A protein surface that mixes aromatic rings and aliphatic side chains with histidines and positive charges poses a chemical problem: a binder has to cover the greasy parts without leaving polar groups buried and unpartnered. The site studied here, on a DUF192 domain-containing protein from Methylophilus, was such a surface, built partly from helix and partly from loops. The binder was a nanobody (VHH). Every structure and binding effect described here was predicted by computation, and none was measured in a laboratory.

Target sequence: MKVMILHSQRTIVSTLNVAEGYFSRLRGLMFRKALNSGEGLLIKPCKQIHTHFMRFPIDAIFMDHKNVVIHIEHGLRPWKITPFYKQALSVLEVNQGCAVDINLGDTLEIVK

Starting nanobody sequence: QVQLVESGGGSVQPGESLRLSCQASGRGSNLPVMAWYRQAPGKQRELVARIAYNGNTDYGDSAWGRFTISRDNTRNTVYLQMTSLNVEDTAVYYCNGIGFPYDDDGGLAEYWGRGTQVTVSS

A model of the two together, with the target as the first chain:
Amino acid sequence: MKVMILHSQRTIVSTLNVAEGYFSRLRGLMFRKALNSGEGLLIKPCKQIHTHFMRFPIDAIFMDHKNVVIHIEHGLRPWKITPFYKQALSVLEVNQGCAVDINLGDTLEIVK
Amino acid sequence: QVQLVESGGGSVQPGESLRLSCQASGRGSNLPVMAWYRQAPGKQRELVARIAYNGNTDYGDSAWGRFTISRDNTRNTVYLQMTSLNVEDTAVYYCNGIGFPYDDDGGLAEYWGRGTQVTVSS
């Protein structure tokens, strides 16, 4: 699965993993050494994340039920807890810098 | 609801040891990250140590070389073994845990115990 920015057709994730279970959503990327190039993790449902025991910073993209971007944490460092975003339904976690061209209000599209 | 209950605090002399315990109970009490914090009078609360469900640990500066965090997942209990205590270790020690709420609204729940007093004096 891939993730693309709808308006530009730019691919931001070429290998998407999805976390939907209670423990997989809490674990997220804990203990991993890195995300591979083009790799992303979609956490759903999710309105708030933690980065405890993460080993690298990330960009965290918060989206509503229509995959419209409502907030982006750029360069979110380990050992943090984000604010609670009531309108979020999911969070896309990518390598730091991968969200640089994404703006609030953009729609992300998940493509097979 | 998750409840965290600390025990093992008390008064000791410099150089002595104490072991703190934190029992987690209630629905969802198998928390993926648990921690000890402390707060001395007039100071900000500071991290002592964190421990993940898989046993991985992270220590604050104050714990370096003297304190050991551990957990027993079968008893849902986290421990803080404190050695070589000195007067600067006098504080209320708080158990902390992080998980999703049981209702699963997508947020994080942060739980705090009521704290246990550790006093180091000669």

Residues are numbered sequentially along each chain, with no antibody numbering scheme. In the starting model, the nanobody's CDR1 touched target L26, H52 and F53, and its CDR2 lay against target F31, F53 and W79. CDR3 reached both the helical residues Y22, R25 and L26 and the loop from K47 to H50. Every edit was made to the nanobody and judged against the current lead, which at first was the starting design.

The P32→I variant, edited in CDR1, was predicted to be a stronger binder than the starting design. Proline had touched target L26, and isoleucine kept that contact while extending to R27 and M30. Its larger, branched side chain probably covered more of the nonpolar surface offered by leucine, methionine and the arginine stem. This design became the current lead.

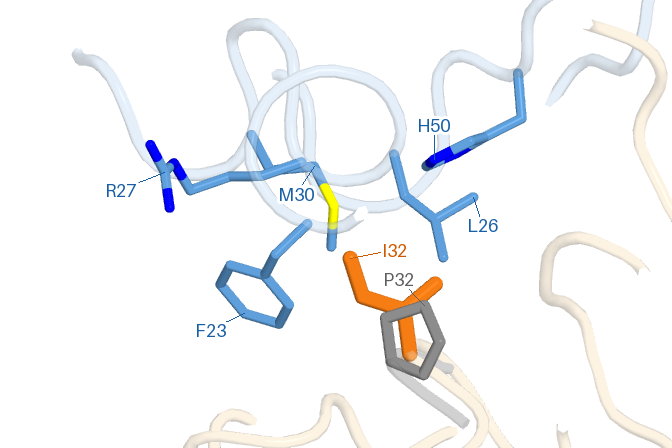
P32→I beside target L26, R27 and M30, with the old side chain in gray, the new one in orange and target residues in blue. Throughout, dashed lines are the polar contacts of just the one model drawn; some don't hold up in repeat predictions, and the text doesn't count them.

Following V33→S, also in CDR1, the target was predicted to be bound far more weakly than by the current lead. Valine had rested against target H52 and F53, whereas serine reached only F53. Nanobody I32 also lost target R27, and nanobody R50 and D58 lost F53. A small polar side chain apparently could not support the surrounding packing as valine had. V33 was kept.

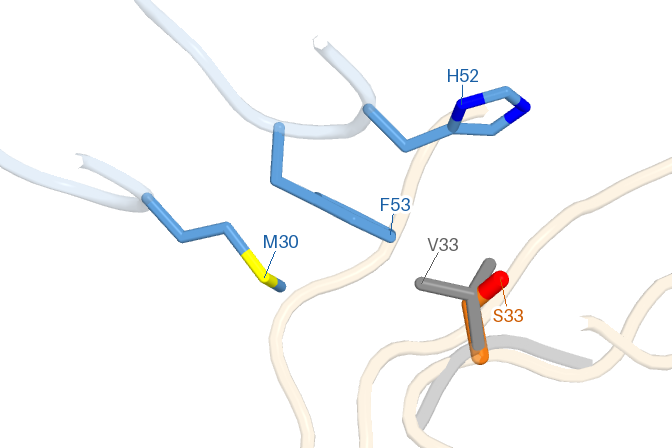
V33→S with target M30, H52 and F53.

Against the target, L108→F in CDR3 made for a worse binder in the prediction. Leucine had fitted along target Q48, I49 and H50, with its backbone hydrogen-bonded to Q48. Phenylalanine lost both I49 and that bond, and the backbone bond from nanobody G106 to Q48 went too. The rigid ring likely disturbed the alignment of the two backbones, so the edit was dropped.

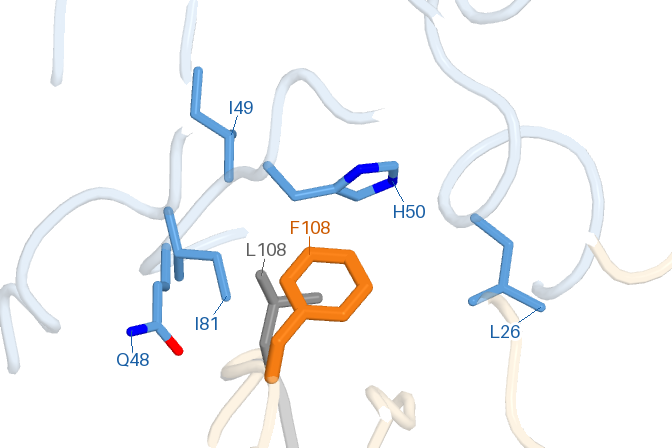
L108→F with target Q48, I49, H50 and their neighbors.

The CDR3 edit I98→A brought a large loss of predicted affinity. Isoleucine had contacted target H52, but the alanine design could not be placed reliably on the target, so its contacts could not be read. Removing most of a hydrophobic side chain may have left a gap or loosened the base of the loop. The current lead stood.

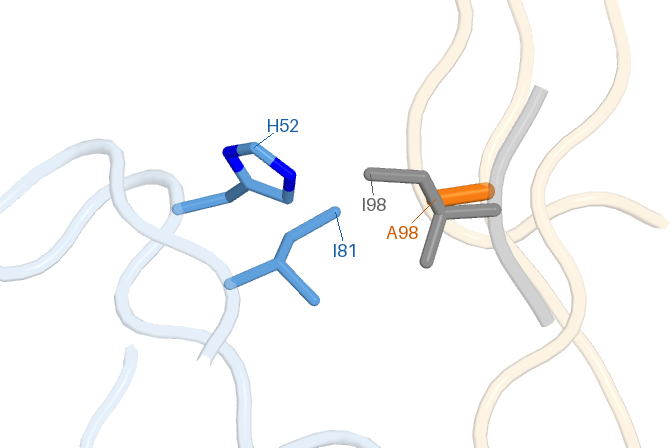
I98→A near target H52 and I81.

The F100→T variant, in CDR3, was about equal to the current lead in predicted binding. Phenylalanine had lain against target Y22, R25 and L26 and made a backbone hydrogen bond to Y22. Threonine retained only the packing with Y22 and L26. This suggested that neither the aromatic ring nor that bond was essential, but with no gain the edit was not adopted.

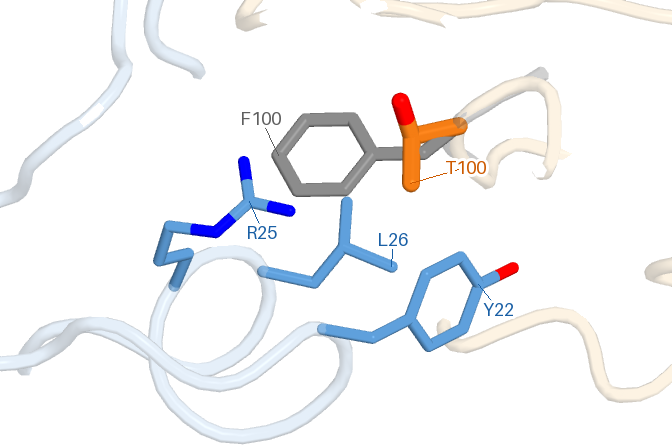
F100→T with target Y22, R25 and L26.

Following L108→P, the target was expected to be bound less well than by the current lead. Leucine's contacts with target Q48, I49 and H50 shrank to a glancing touch on Q48. Its backbone bond disappeared, as did those from nanobody G106 to target K47 and Q48. Proline has no amide hydrogen and restricts the backbone, so, like phenylalanine, it probably spoiled the pairing of the chains. Leucine stayed.

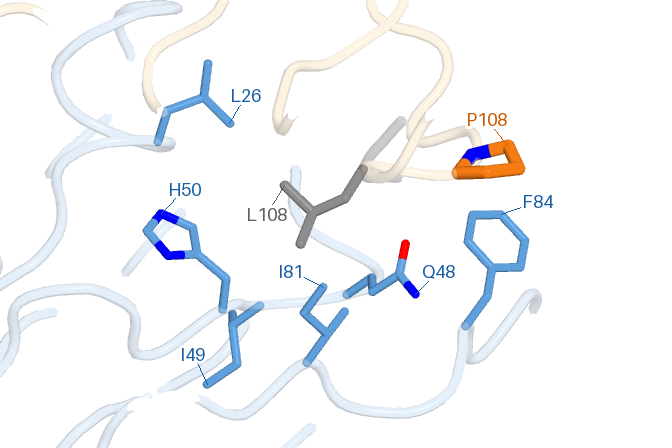
L108→P with target Q48, I49, H50 and surrounding residues.

In the model, P101→L in CDR3 made for an essentially unchanged binder. Neither proline nor leucine held a lasting contact with the target. Extra hydrophobic surface generally helps an interface only when it has something to meet, and the edit was not carried forward.

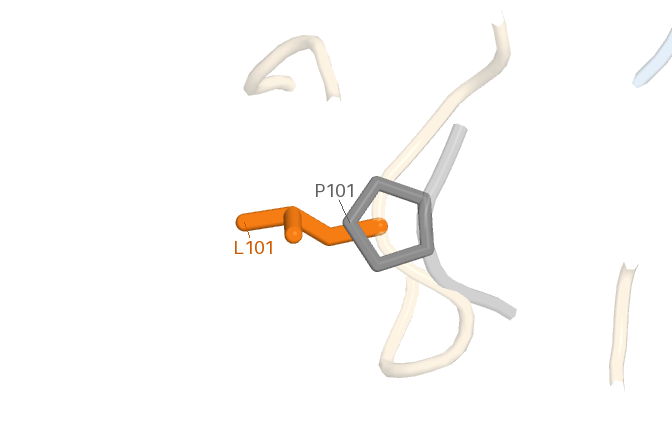
P101→L, with no target residue close enough to be drawn.

The CDR3 edit G99→S led to a loss of predicted affinity. Glycine had only grazed target L26, and serine grazed both Y22 and L26. These faint contacts did not explain the result. The loop may have needed glycine's backbone freedom or small size, and G99 was retained.

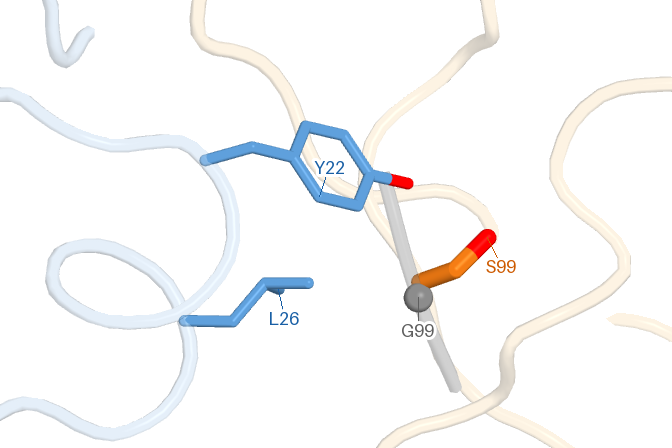
G99→S beside target Y22 and L26.

The V33→L variant was computed to be a weaker binder than the current lead. Leucine touched target H52 and F53 just as valine had, but nanobody R50 lost F53 and nanobody I98 lost H52. The longer side chain seemed to crowd its neighbors. Taken with the serine result, this pointed to a space suited to a compact hydrophobic residue, and valine stayed.

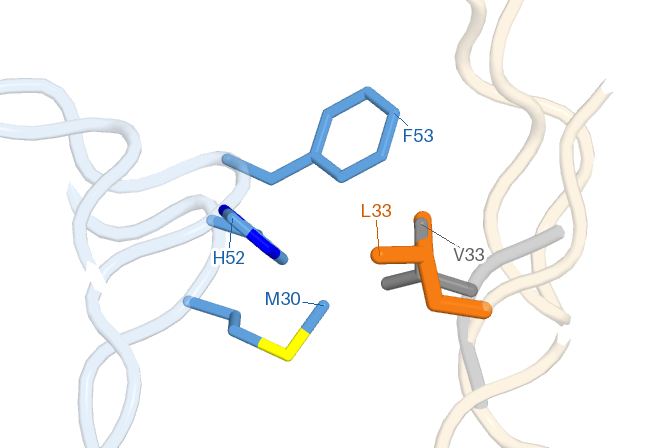
V33→L with target M30, H52 and F53.

Following R50→I in CDR2, the target was predicted to be held less tightly than by the current lead. Both residues contacted target F53 and W79. Nanobody D58 lost F53, however, while nanobody D105 gained F84. Arginine can lay its positive, flat end against aromatic rings, and it may also have positioned D58. Isoleucine could do neither, which was a plausible reason for the loss. The edit was discarded.

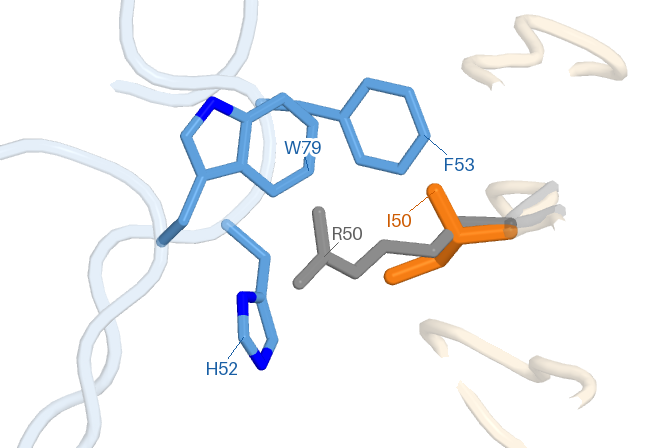
R50→I with target H52, F53 and W79.

Against the target, I98→L made for a better binder in the prediction. Isoleucine had touched target H52, whereas leucine turned to H50. Nanobody D105 gained target F84, and nanobody V33 gave up H52. The two isomers differ only in branching, so the gain probably came from shape, with leucine preserving the bulk that alanine had lacked. The current lead now carried P32→I + I98→L.

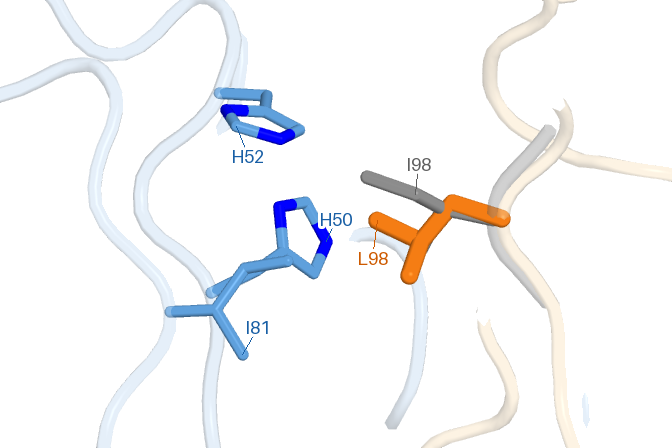
I98→L with target H50, H52 and I81.

The CDR2 edit N56→D resulted in lower predicted affinity. Aspartate touched target F31 and F53 as asparagine had, and nanobody L98 even gained H52. The likely cost was charge: a carboxylate is expensive to strip of water, and phenylalanine rings offer little in return. N56 was kept.

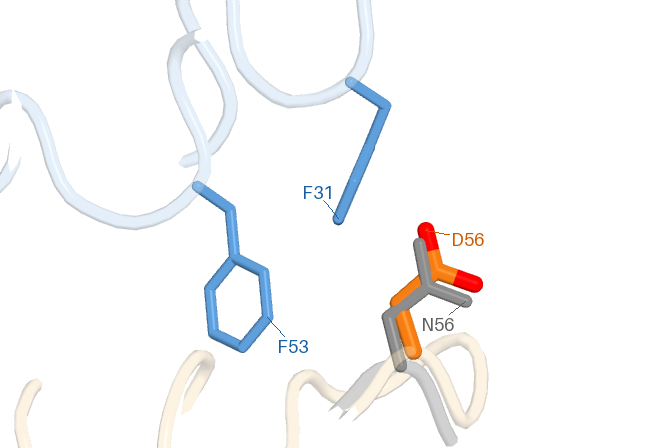
N56→D between target F31 and F53.

The Y53→R variant, in CDR2, was modelled as a weaker binder than the current lead. Tyrosine had lain against target F23 and F31, but arginine merely brushed F23. Nanobody I32 lost target R27, while nanobody N30 gained F23 and V33 regained H52. Those gains apparently did not replace a broad ring among aromatic partners, and a positive charge near target R27 may have added to the cost. Tyrosine remained.

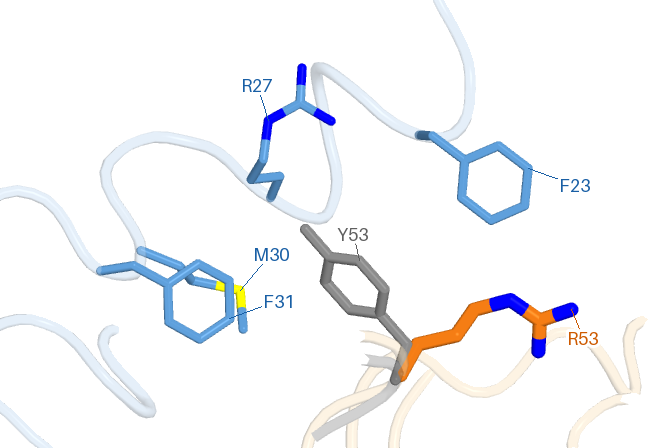
Y53→R with target F23, R27, M30 and F31.

Following G107→H in CDR3, the target was expected to be bound more weakly than by the current lead. Glycine had lightly touched target K47, Q48 and F84. Histidine settled against F84, and nanobody D105 gained K47, so the contacts offered no clear reason for the loss. A side chain may have strained the turn between the hydrogen-bonded G106 and L108. The edit was set aside.

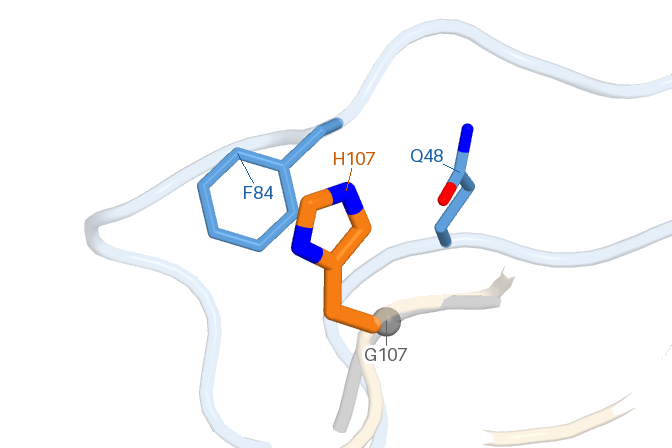
G107→H beside target Q48 and F84.

In the prediction, D104→L in CDR3 made for a worse binder. Aspartate had formed a salt bridge with target R25, and leucine found no stable partner. Nanobody Y102 gained contact with target Y22, and the F100 backbone bond to Y22, absent from the current lead, reappeared. Neither seemed to make up for the lost charge pair, so D104 stayed.

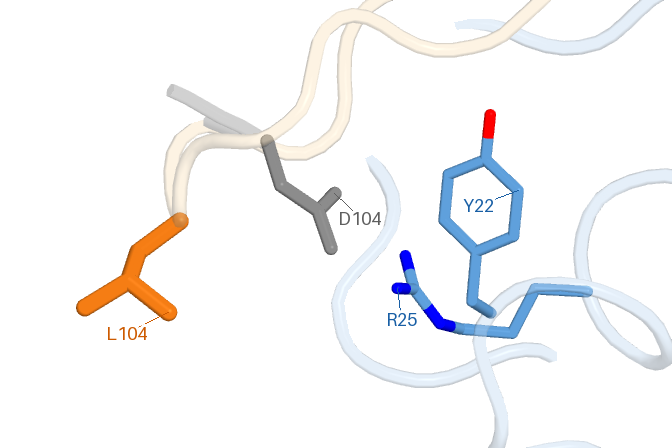
D104→L near target Y22 and R25.

The edit R50→F produced a large drop in predicted affinity. Phenylalanine kept arginine's contacts with target F53 and W79 and added H52, so lost contacts could not account for the drop. Like isoleucine, it removed the positive charge, and its rigid ring may also have been harder to accommodate. Arginine was retained.

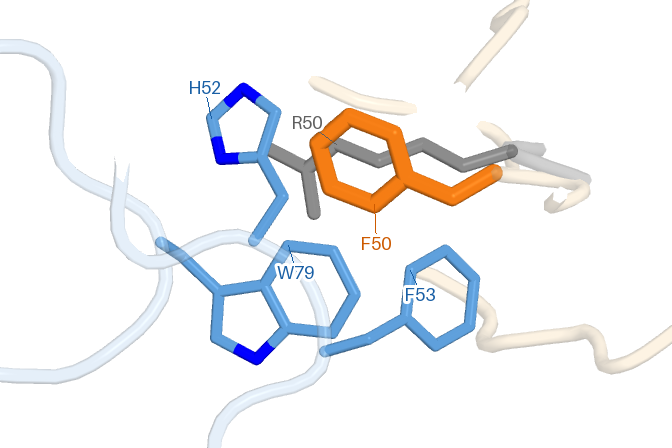
R50→F with target H52, F53 and W79.

The F100→M variant was predicted to be a stronger binder than the current lead. Methionine touched the same target residues as phenylalanine, Y22, R25 and L26, and nanobody L98 gained H52 alongside H50. A flexible chain may have followed the helix surface better than the ring, while keeping the reach to R25 that threonine had lacked. The edit was carried forward.

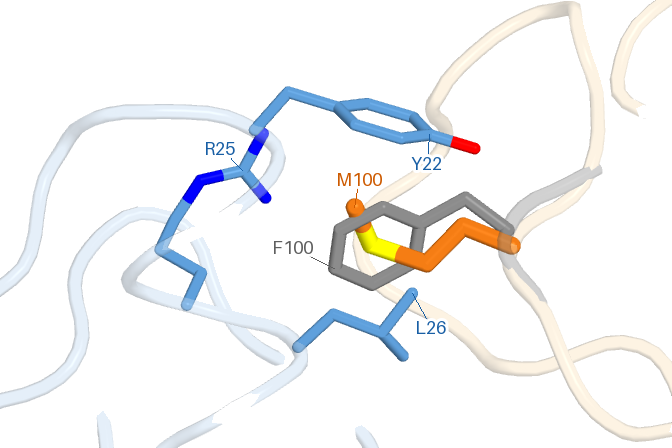
F100→M against target Y22, R25 and L26.

The best design overall was therefore P32→I + I98→L + F100→M. It was predicted to bind far better than the starting nanobody, and its interface was modelled with confidence.

Final nanobody sequence: QVQLVESGGGSVQPGESLRLSCQASGRGSNLIVMAWYRQAPGKQRELVARIAYNGNTDYGDSAWGRFTISRDNTRNTVYLQMTSLNVEDTAVYYCNGLGMPYDDDGGLAEYWGRGTQVTVSS

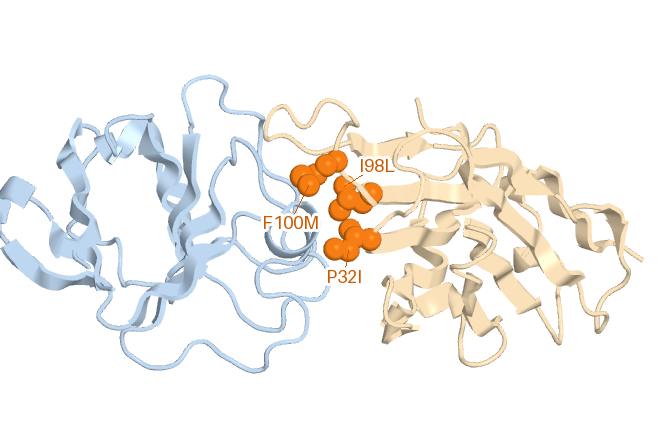
The whole final complex, with the target in pale blue, the nanobody in pale orange and the side chains that differ from the start as orange spheres.

For this target, the predictions favored nonpolar side chains of well-matched shape. Around target Y22, R25, L26, R27 and M30, these were isoleucine at nanobody position 32 and flexible methionine at 100. Beside target H50, H52 and F53, they were leucine at 98 and compact valine at 33. The aromatic surface of target F23, F31, F53 and W79 was best served by a ring at nanobody position 53, a neutral amide at 56 and arginine at 50. In CDR3, the predictions favored an acid at 104 to pair with target R25, glycine at 99 and 107, and leucine at 108, which preserved the backbone bonds from nanobody G106 and L108 to the target's K47–Q48 stretch.

The changes to avoid, by the same predictions, were above all a small side chain at nanobody position 33 or 98 and a phenylalanine at 50. Also disfavored were extra length at 33, isoleucine at 50, a charge at 53 or 56, a side chain at 99 or 107, removal of the acid at 104, and a ring or proline at 108. Touching more of the target did not by itself improve predicted binding; the favored edits refined the hydrophobic fit while leaving the salt bridge and backbone pairing in place.